# Fitting an antibody to trigger factor

Let us begin with a histidine. It sat in a loop of our target, the FKBP-type PPIase domain of trigger factor from Verminephrobacter eiseniae, where both chains of an antibody Fv met it.

The target: GDGVTVDFEGKIDGEPFANGKAENFRFVIGEGPMPKEFEDAVRGMKSGESKTFPLAFPTQYHGQEVAGKTADFLVTVKKIESAHLP

The starting antibody: VH: QVQLQQSGPRLVRPSQTLSLTCAISGDSISNPKLSWSWIRQSPSRGLEWLGRTYYDDKWGNDYAVSVKSRITVNPDTSRNQFTLQLNSVTPEDTALYYCARSGYDDDDGSGIALRYWGQGTLVTVSS VL: QSALTQPASVSGSPGQSITISCTGTSSDGVSVDDVNWYQQHPDKAPKVLLYEVSKRPSGVSSRFSGSKSGNTASLTISGLQAEDQADYHCSSIAGLTSPVFGGGTKLTVL

In silico complex, binder last:
């Protein structure tokens, strides 16, 4: 897929958590280090658009205060780069 | 006592599939607080996490971007083990491969820290 | 080019304190909010020294301590001993799912 550059911030019960925020983070949809639910939320967003969505973390997730909980993520798309097709 | 025992071939030809197995004793692969990873180490790239499998109401995986198109990590609950398959290998896949466990239990672990490691398997990719 | 930057080598004499740094790269989405540190002796698997920046597992000497400031984490080894000669790796998360390691630091005890 497409390359996207985003800002994101996740919060659980209104509180930020470790590694839950990034600015100008670039990833390729379908290939990046993001959960499928995150990628699905970003699909179809336009540059400059913001969206809030829930994301449930698995029980073995690396932050014990985050594992097994659902965060609310705010994502803002900064840039979209279409994949080059042959 | 938790132990991870690796097995698999040490020589693989280019374009073939690298396959390794990690057998687990002292834990269950289905424990939802735990995660089961493959890591490799080479002089040129150092330590490189490749992927993991885990059970959380169903089986899930996460894979490193660099290998996502070629890797599969599968659990085998009947044998309490998990496997690495890395397709279409090249000499750049030559490395010391480790399996490892992370997660939460009574062992002072954090979710990401890889506390238990297998013995390592040096895999050479050469024609 | 690692998403976490460590010095390639450091050295110290027995009894000294040394510090090894690990700096995240914001453009790669890598921070040191909950960095882990591993010690690796030759021909052995890495061993966890610290997790969540500064926490020590049972059995790890209090001579090992960790801290962070901004996007740089530090491992400090006080009272340096010959057996501390090893490679040291930091690790954190890229994006939300992927562990990444620093390039490693070789510590020589002179």
């Amino acid at each position: 897929g497409d390359g996207v550059t985003v800002d994101f911030e996740g919060k659980i019960d209104g509180e930020p958590f470790a590694n839950g925020k990034a600015e100008n983070f670039r990833f390729v949809i379908g290939e990046g280090p993001m959960p499928k639910e995150f990628e699905d939320a970003v699909r179809g967003m336009k540059s400059g658009e913001s969206k809030t969505f829930p994301l449930a973390f698995p029980t073995q997730y690396h932050g014990q205060e985050v594992a097994g909980k659902t965060a609310d993520f705010l994502v803002t798309v900064k840039k979209i780069e279409s994949a080059h097709l042959p | 006592q938790v132990q991870l025992q690796q097995s698999g071939p040490r020589l693989v030809r280019p374009s073939q599939t690298l396959s390794l197995t990690c057998a687990i004793s002292g834990d269950s692969i289905s424990n939802p607080k735990l995660s089961w990873s493959w890591i490799r180490q080479s002089p040129s790239r150092g330590l490189e996490w490749l992927g993991r499998t885990y059970y959380d109401d169903k089986w899930g995986n996460d894979y490193a971007v660099s290998v996502k198109s070629r890797i599969t990590v599968n659990p085998d609950t009947s044998r309490n083990q998990f496997t690495l398959q890395l397709n279409s290998v090249t000499p750049e896949d030559t490395a010391l491969y480790y399996c490892a466990r992370s997660g939460y239990d009574d062992d002072d672990g954090s979710g990401i820290a890889l506390r238990y490691w297998g013995q390592g398997t040096l895999v050479t990719v050469s024609s | 080019q690692s998403a976490l930057t460590q010095p390639a080598s450091v050295s110290g004499s027995p009894g000294q304190s040394i510090t090894i740094s690990c700096t995240g790269t914001s453009s790669d989405g890598v921070s040191v909010d909950d960095v882990n540190w591993y010690q690796q002796h030759p021909d052995k698997a890495p061993k966890v020294l610290l997790y969540e920046v500064s926490k020590r597992p049972s059995g790890v000497s209090s001579r090992f301590s960790g801290s962070k400031s901004g996007n740089t984490a530090s491992l400090t080894i006080s009272g340096l001993q010959a057996e501390d000669q090893a490679d040291y790796h930091c690790s954190s998360i890229a994006g939300l799912t992927s562990p990444v390691f620093g390039g490693g630091t070789k510590l020589t005890v002179l």

Every structure and outcome here was predicted computationally, and none was tested at the bench. Numbering runs sequentially along each chain; antibody residues are marked heavy or light, and the rest belong to the target. Our histidine was His62.

## Light Ser31 to Asn, light Ile93 to Val

Light Ser31 in CDR-L1 hydrogen-bonded to Asn19, and light Ile93 in CDR-L3 rested against His62. Mutating both was predicted to be unfavorable for binding.

Valine still reached His62, but asparagine only grazed Asn19 and Lys21, and light Asp33 and Asp34 lost hydrogen bonds to Asn19. That disrupted network may explain why the start remained the running best.

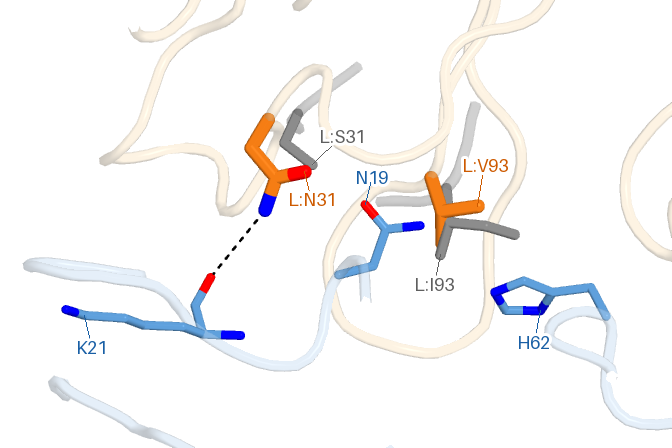
Light Ile93 to Val and Ser31 to Asn, old side chains gray and new orange, with target Asn19, Lys21 and His62 in blue. Only one of the repeated predictions is pictured each time, with dashes for its possible hydrogen bonds; the text goes by what most predictions agree on, which may be fewer bonds.

## Heavy Pro32 to Thr, heavy Tyr54 to Asp, light Ile93 to Tyr

Heavy Pro32 in CDR-H1 bonded through its backbone to Thr59, heavy Tyr54 in CDR-H2 lay against Pro58 and Gln60, and light Ile93 met His62. With these mutations, modelled binding came out far weaker than for the running best.

No reliable pose emerged. Trading an aromatic surface for a short acid was one possible cause.

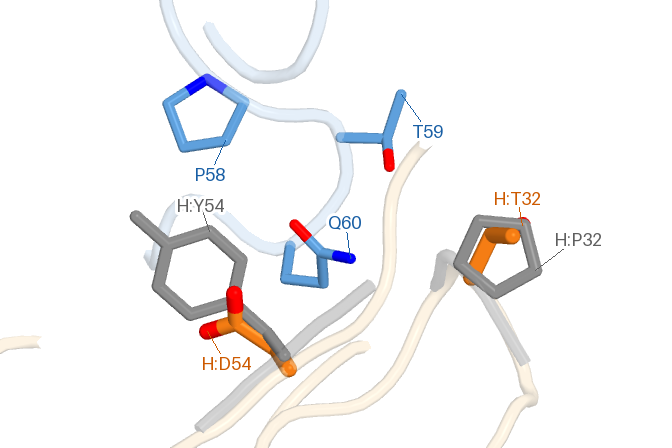
Heavy Pro32 to Thr and Tyr54 to Asp, with Pro58, Thr59 and Gln60.

## Light Asp33 to Val, light Leu96 to Phe

Light Asp33 touched Ala18 and bonded to Asn19's backbone, while light Leu96 nestled among Met34, Pro35, Phe38 and Phe73. Per the model, these mutations probably lowered affinity sharply.

The antibody could not be placed confidently. Perhaps the ring crowded the hydrophobic pocket, or valine's inability to replace that hydrogen bond mattered.

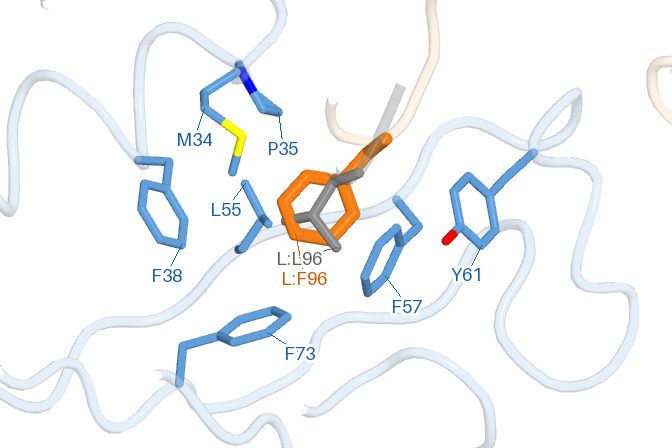
Light Leu96 to Phe, with Met34, Pro35, Phe38, Tyr61 and Phe73.

## Heavy Pro32 to Ala, light Gly95 to Glu

Heavy Pro32 had its backbone bond to Thr59; light Gly95 skimmed Asn19, Phe25, Pro33 and Met34. This candidate was predicted to grip the target far worse.

Its pose was uncertain, though a charged side chain plausibly fitted badly into glycine's largely nonpolar surroundings.

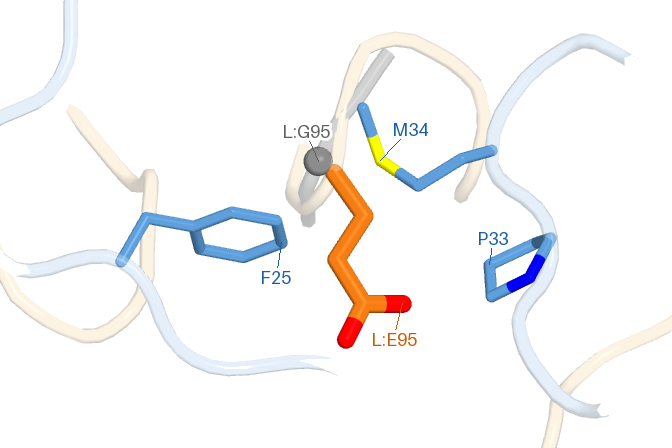
Light Gly95 to Glu, with Phe25, Pro33 and Met34.

## Light Ser92 to Tyr, light Ser98 to Trp

These CDR-L3 serines brushed Asn19 and Pro33, respectively. With the aromatics swapped in, the antibody ended up a much weaker predicted binder.

There was no trustworthy complex to inspect, but the added bulk may have distorted the loop.

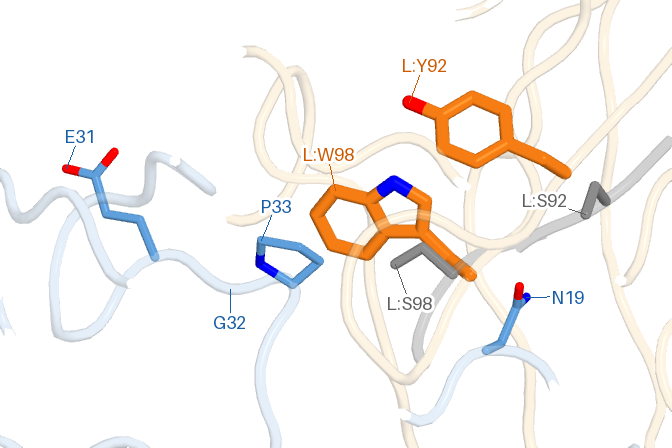
Light Ser98 to Trp and Ser92 to Tyr, with Asn19, Glu31, Gly32 and Pro33.

## Heavy Pro32 to Thr, light Ala94 to Phe

Heavy Pro32 bonded to Thr59, and light Ala94 just reached Pro33. So here was the deal with this candidate: it was predicted to bind better, and it became the running best.

Threonine kept the backbone bond, while phenylalanine settled against Phe25 and Pro33. Covering that nonpolar patch likely helped, although neither mutation was tried alone.

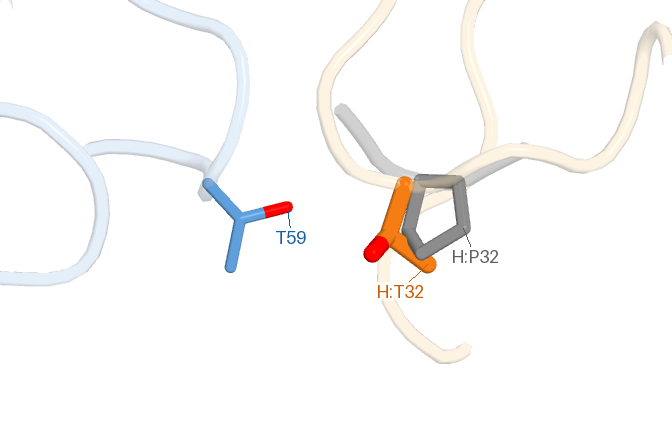
Heavy Pro32 to Thr, with Thr59.

## Heavy Arg52 to Ser, light Ile93 to Arg

Heavy Arg52 in CDR-H2 had no consistent target contact, and light Ile93 now only grazed Asn19 and His62. The pair was computed to be strongly unfavorable for binding.

No dependable pose remained. The new arginine may have been hard to accommodate, or the old one may have supported the antibody's loops.

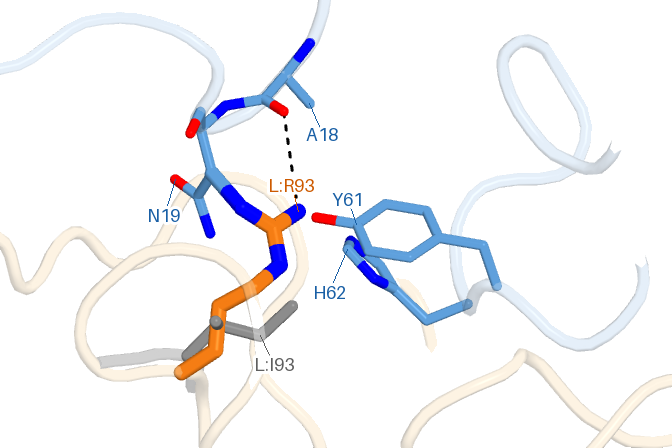
Light Ile93 to Arg, with Ala18, Asn19, Tyr61 and His62.

## Light Ser27 to Ile, light Asp28 to Glu

In CDR-L1, light Ser27 brushed Asn24 and light Asp28 brushed Phe25. With both mutated, predicted binding came out about equal to the running best, which stayed.

Isoleucine skimmed Glu23 and Asn24, and glutamate skimmed Phe25. These contacts were probably too marginal to matter.

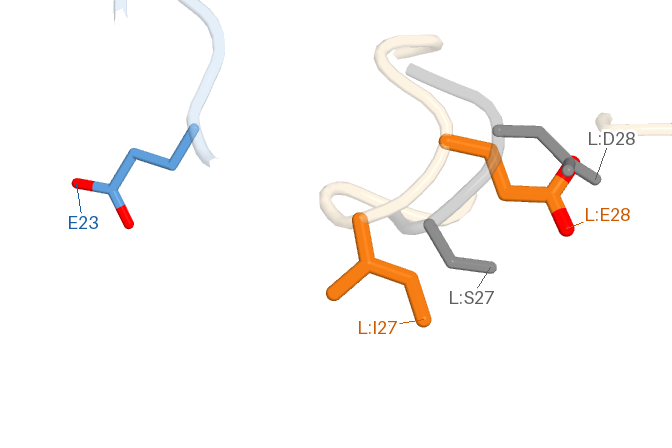
Light Ser27 to Ile and Asp28 to Glu, with Glu23.

## Heavy Gly109 to His, light Asp33 to Leu

Heavy Gly109 in CDR-H3 grazed Gln64, while light Asp33 engaged Ala18 and Asn19's backbone. According to the model, these mutations probably reduced affinity.

Histidine leaned on Gln64, but leucine scarcely reached Asn19, and heavy Tyr104 lost Ala67. The new packing apparently could not repay those losses, which included the aspartate's hydrogen bond.

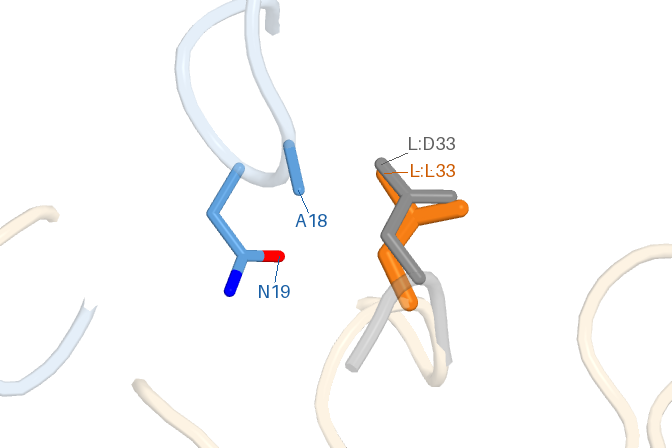
Light Asp33 to Leu, with Ala18 and Asn19.

## Heavy Asp108 to Gly, heavy Leu114 to Phe, light Val32 to Tyr

None of these residues, in CDR-H3 and CDR-L1, steadily touched the target. With the mutations, the modelled antibody gripped the target better, and all three were carried forward.

Only tyrosine made even glancing contact, with Asn19. Nearby, light Gly29 gained a backbone bond with Glu23, light Val30 met Phe25, and light Asp33 pressed on Asn19, although light Ser31 lost its bond there. CDR-L1 may have settled differently, but no single mutation could be credited.

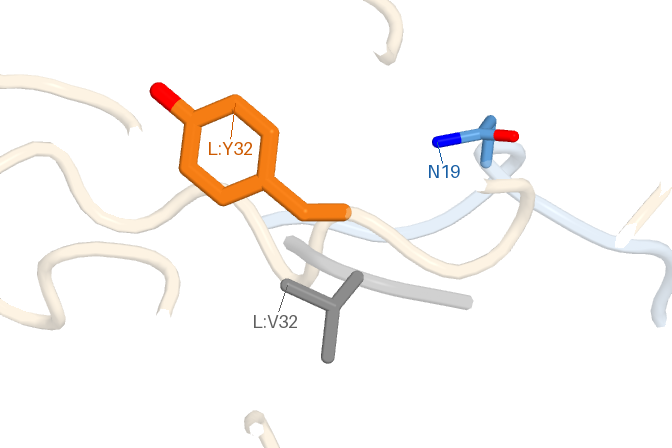
Light Val32 to Tyr, with Asn19.

## Heavy Ile112 to Ser, light Ile93 to Tyr

Both isoleucines lay against His62, the light one also against Asn19. Swapping them left a weaker predicted binder.

Tyrosine held His62, but serine hardly touched it. The recent light Gly29 and Val30 contacts vanished, as did heavy Tyr104's bond to Gly63. Thinner packing around the histidine may have contributed.

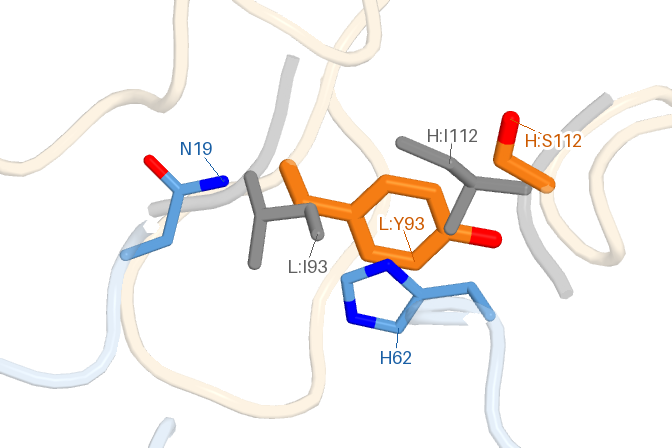
Light Ile93 to Tyr and heavy Ile112 to Ser, with Asn19 and His62.

## Heavy Tyr54 to Glu, heavy Gly111 to Ala, light Tyr32 to Lys

Heavy Tyr54 covered Pro58 and Gln60, heavy Gly111 skimmed Gln60 through His62, and light Tyr32 brushed Asn19. Here was the verdict on this candidate: it was predicted to bind far worse.

Alanine packed against Tyr61 and His62, and lysine's backbone bonded to Asn19. Glutamate, however, kept only Gln60, and heavy Tyr104 and light Gly29 lost contacts. Removing the ring from Pro58 was plausibly costly, since aromatics stack well on proline.

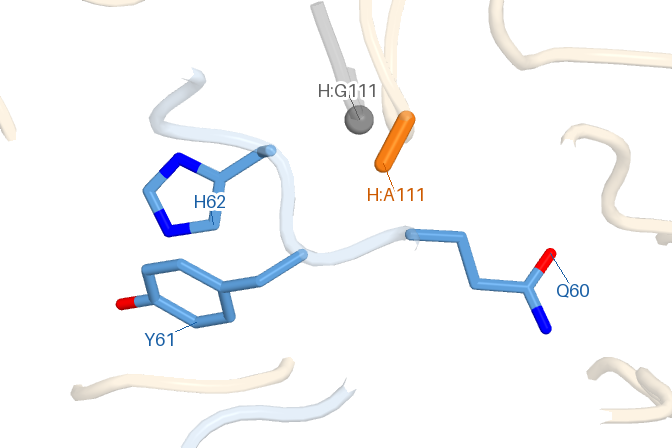
Heavy Gly111 to Ala, with Gln60, Tyr61 and His62.

## Heavy Gly109 to Leu, heavy Ile112 to Ser

Heavy Gly109 now had no stable target contact, while heavy Ile112 rested on His62. In the prediction, this pair was highly unfavorable for binding.

Leucine found no partner, and serine still met His62. Elsewhere, heavy Val65 lost Gly32, light Asp34 and Ile93 lost contacts with Asn19, and heavy Thr32 gained a bond to Gln60. The contacts did not readily explain so large a drop.

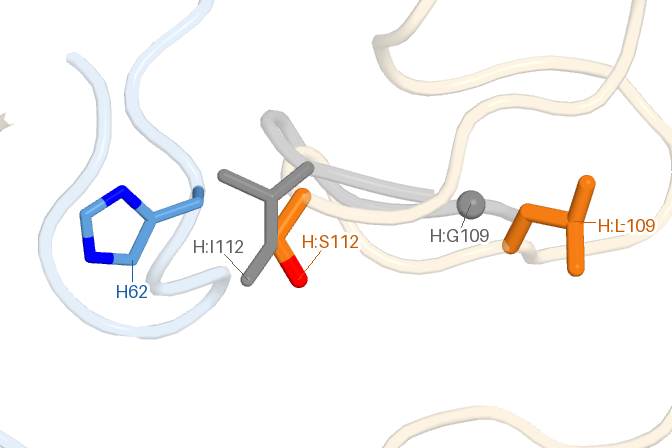
Heavy Ile112 to Ser and Gly109 to Leu, with His62.

## Heavy Ala113 to Pro, light Ile93 to Tyr

Heavy Ala113 in CDR-H3 made no lasting target contact; light Ile93 touched Asn19 and His62. Per the model, these mutations probably boosted affinity, and both were kept.

Tyrosine lay against His62 and bonded through its backbone to Asn19. Light Asp33 added a bond to Asn19 and heavy Ser35 met Gln60, while contacts including heavy Ile112's with His62 disappeared. Because this tyrosine had also appeared in losing candidates, context seemed to matter; perhaps proline steadied CDR-H3.

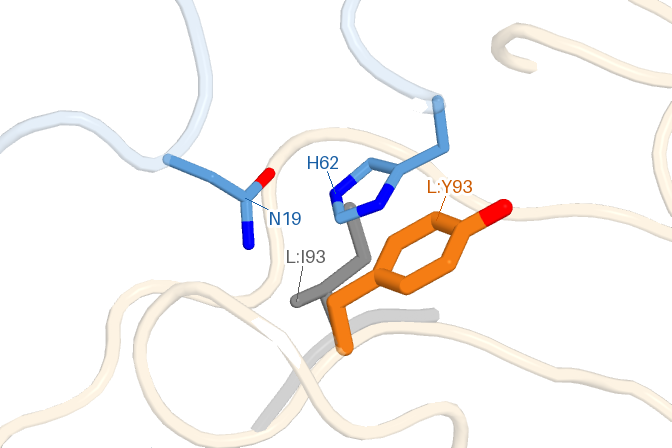
Light Ile93 to Tyr, with Asn19 and His62.

## Heavy Asp56 to Ala, light Ser31 to Thr

Heavy Asp56 in CDR-H2 touched Pro58 and bonded to Thr59's backbone, while light Ser31 grazed Asn19 and Lys21. This candidate was expected to grip the target about the same, and was not kept.

Alanine only brushed Pro58, and threonine Lys21. Heavy Ser35's packing and heavy Tyr104's bond to His62 also went, so the contacts left the tie unexplained.

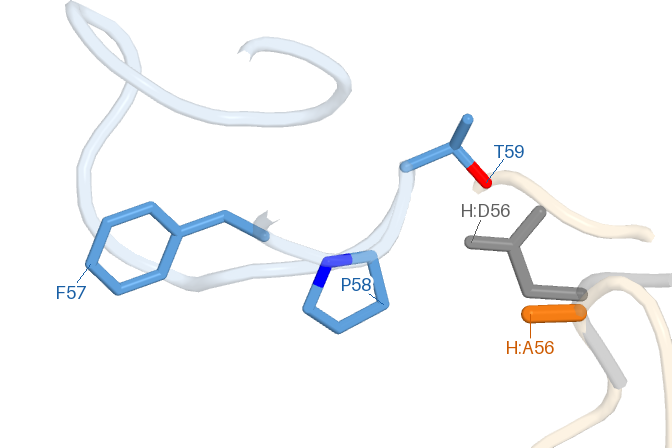
Heavy Asp56 to Ala, with Phe57, Pro58 and Thr59.

## Heavy Tyr104 to Lys, light Gly29 to Thr, light Leu96 to Ser

Heavy Tyr104 lay along the histidine's loop, bonding to the backbones of Tyr61, His62 and Gln64. Light Gly29 bonded to Glu23, and light Leu96 sat among Met34, Pro35 and Phe73. With these swaps, the antibody ended up a far weaker predicted binder.

No convincing pose was found. Stripping aromatic and hydrophobic packing from both chains was a likely cause.

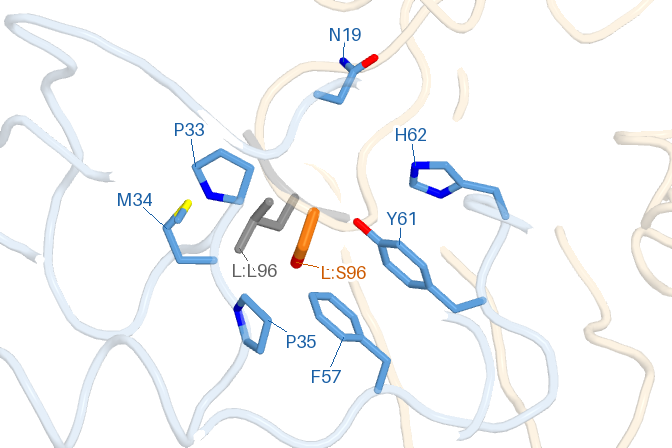
Light Leu96 to Ser, laid onto the earlier design's pose, with Pro33, Met34, Pro35 and Tyr61.

## The mutations taken together

The overall best carried heavy Pro32 to Thr, Asp108 to Gly, Ala113 to Pro and Leu114 to Phe, plus light Val32 to Tyr, Ile93 to Tyr and Ala94 to Phe. It was predicted to bind far better than the start, with a confidently modelled interface.

Its sequence: VH: QVQLQQSGPRLVRPSQTLSLTCAISGDSISNTKLSWSWIRQSPSRGLEWLGRTYYDDKWGNDYAVSVKSRITVNPDTSRNQFTLQLNSVTPEDTALYYCARSGYDDDGGSGIPFRYWGQGTLVTVSS VL: QSALTQPASVSGSPGQSITISCTGTSSDGVSYDDVNWYQQHPDKAPKVLLYEVSKRPSGVSSRFSGSKSGNTASLTISGLQAEDQADYHCSSYFGLTSPVFGGGTKLTVL

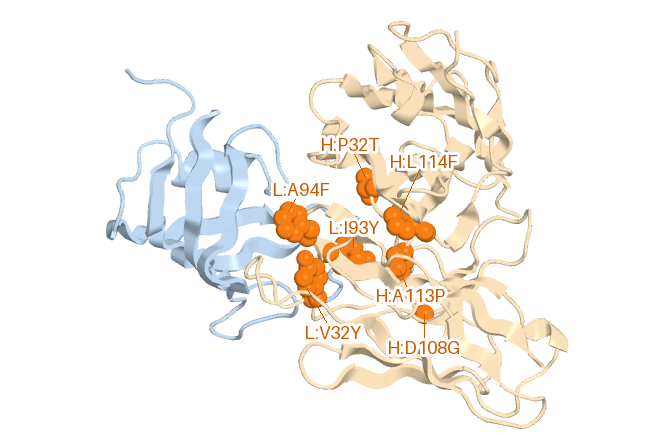
The final complex, target pale blue and antibody pale orange, with mutated side chains as orange spheres.

So what did this target want? The predictions favored a hydrophobic CDR-L3, with light Leu96 in the pocket by Met34, Pro35 and Phe73, and light Phe94 over Phe25 and Pro33. Along the histidine's loop they favored aromatics: heavy Tyr54, heavy Tyr104 and, when accompanied by heavy Pro113, light Tyr93. Asn19 and Glu23 suited hydrogen-bonding partners, notably light Asp33 and the backbone of light Gly29.

The warnings were less certain, because mutations always came in groups. The predictions disfavored candidates with acids at heavy 54, serine at heavy 112, larger residues at heavy 109, nonpolar residues at light 33, or phenylalanine or serine at light 96. They also favored keeping light 92, 95 and 98 small, which suggested adding bulk to CDR-L3 only where the target offered a surface to receive it.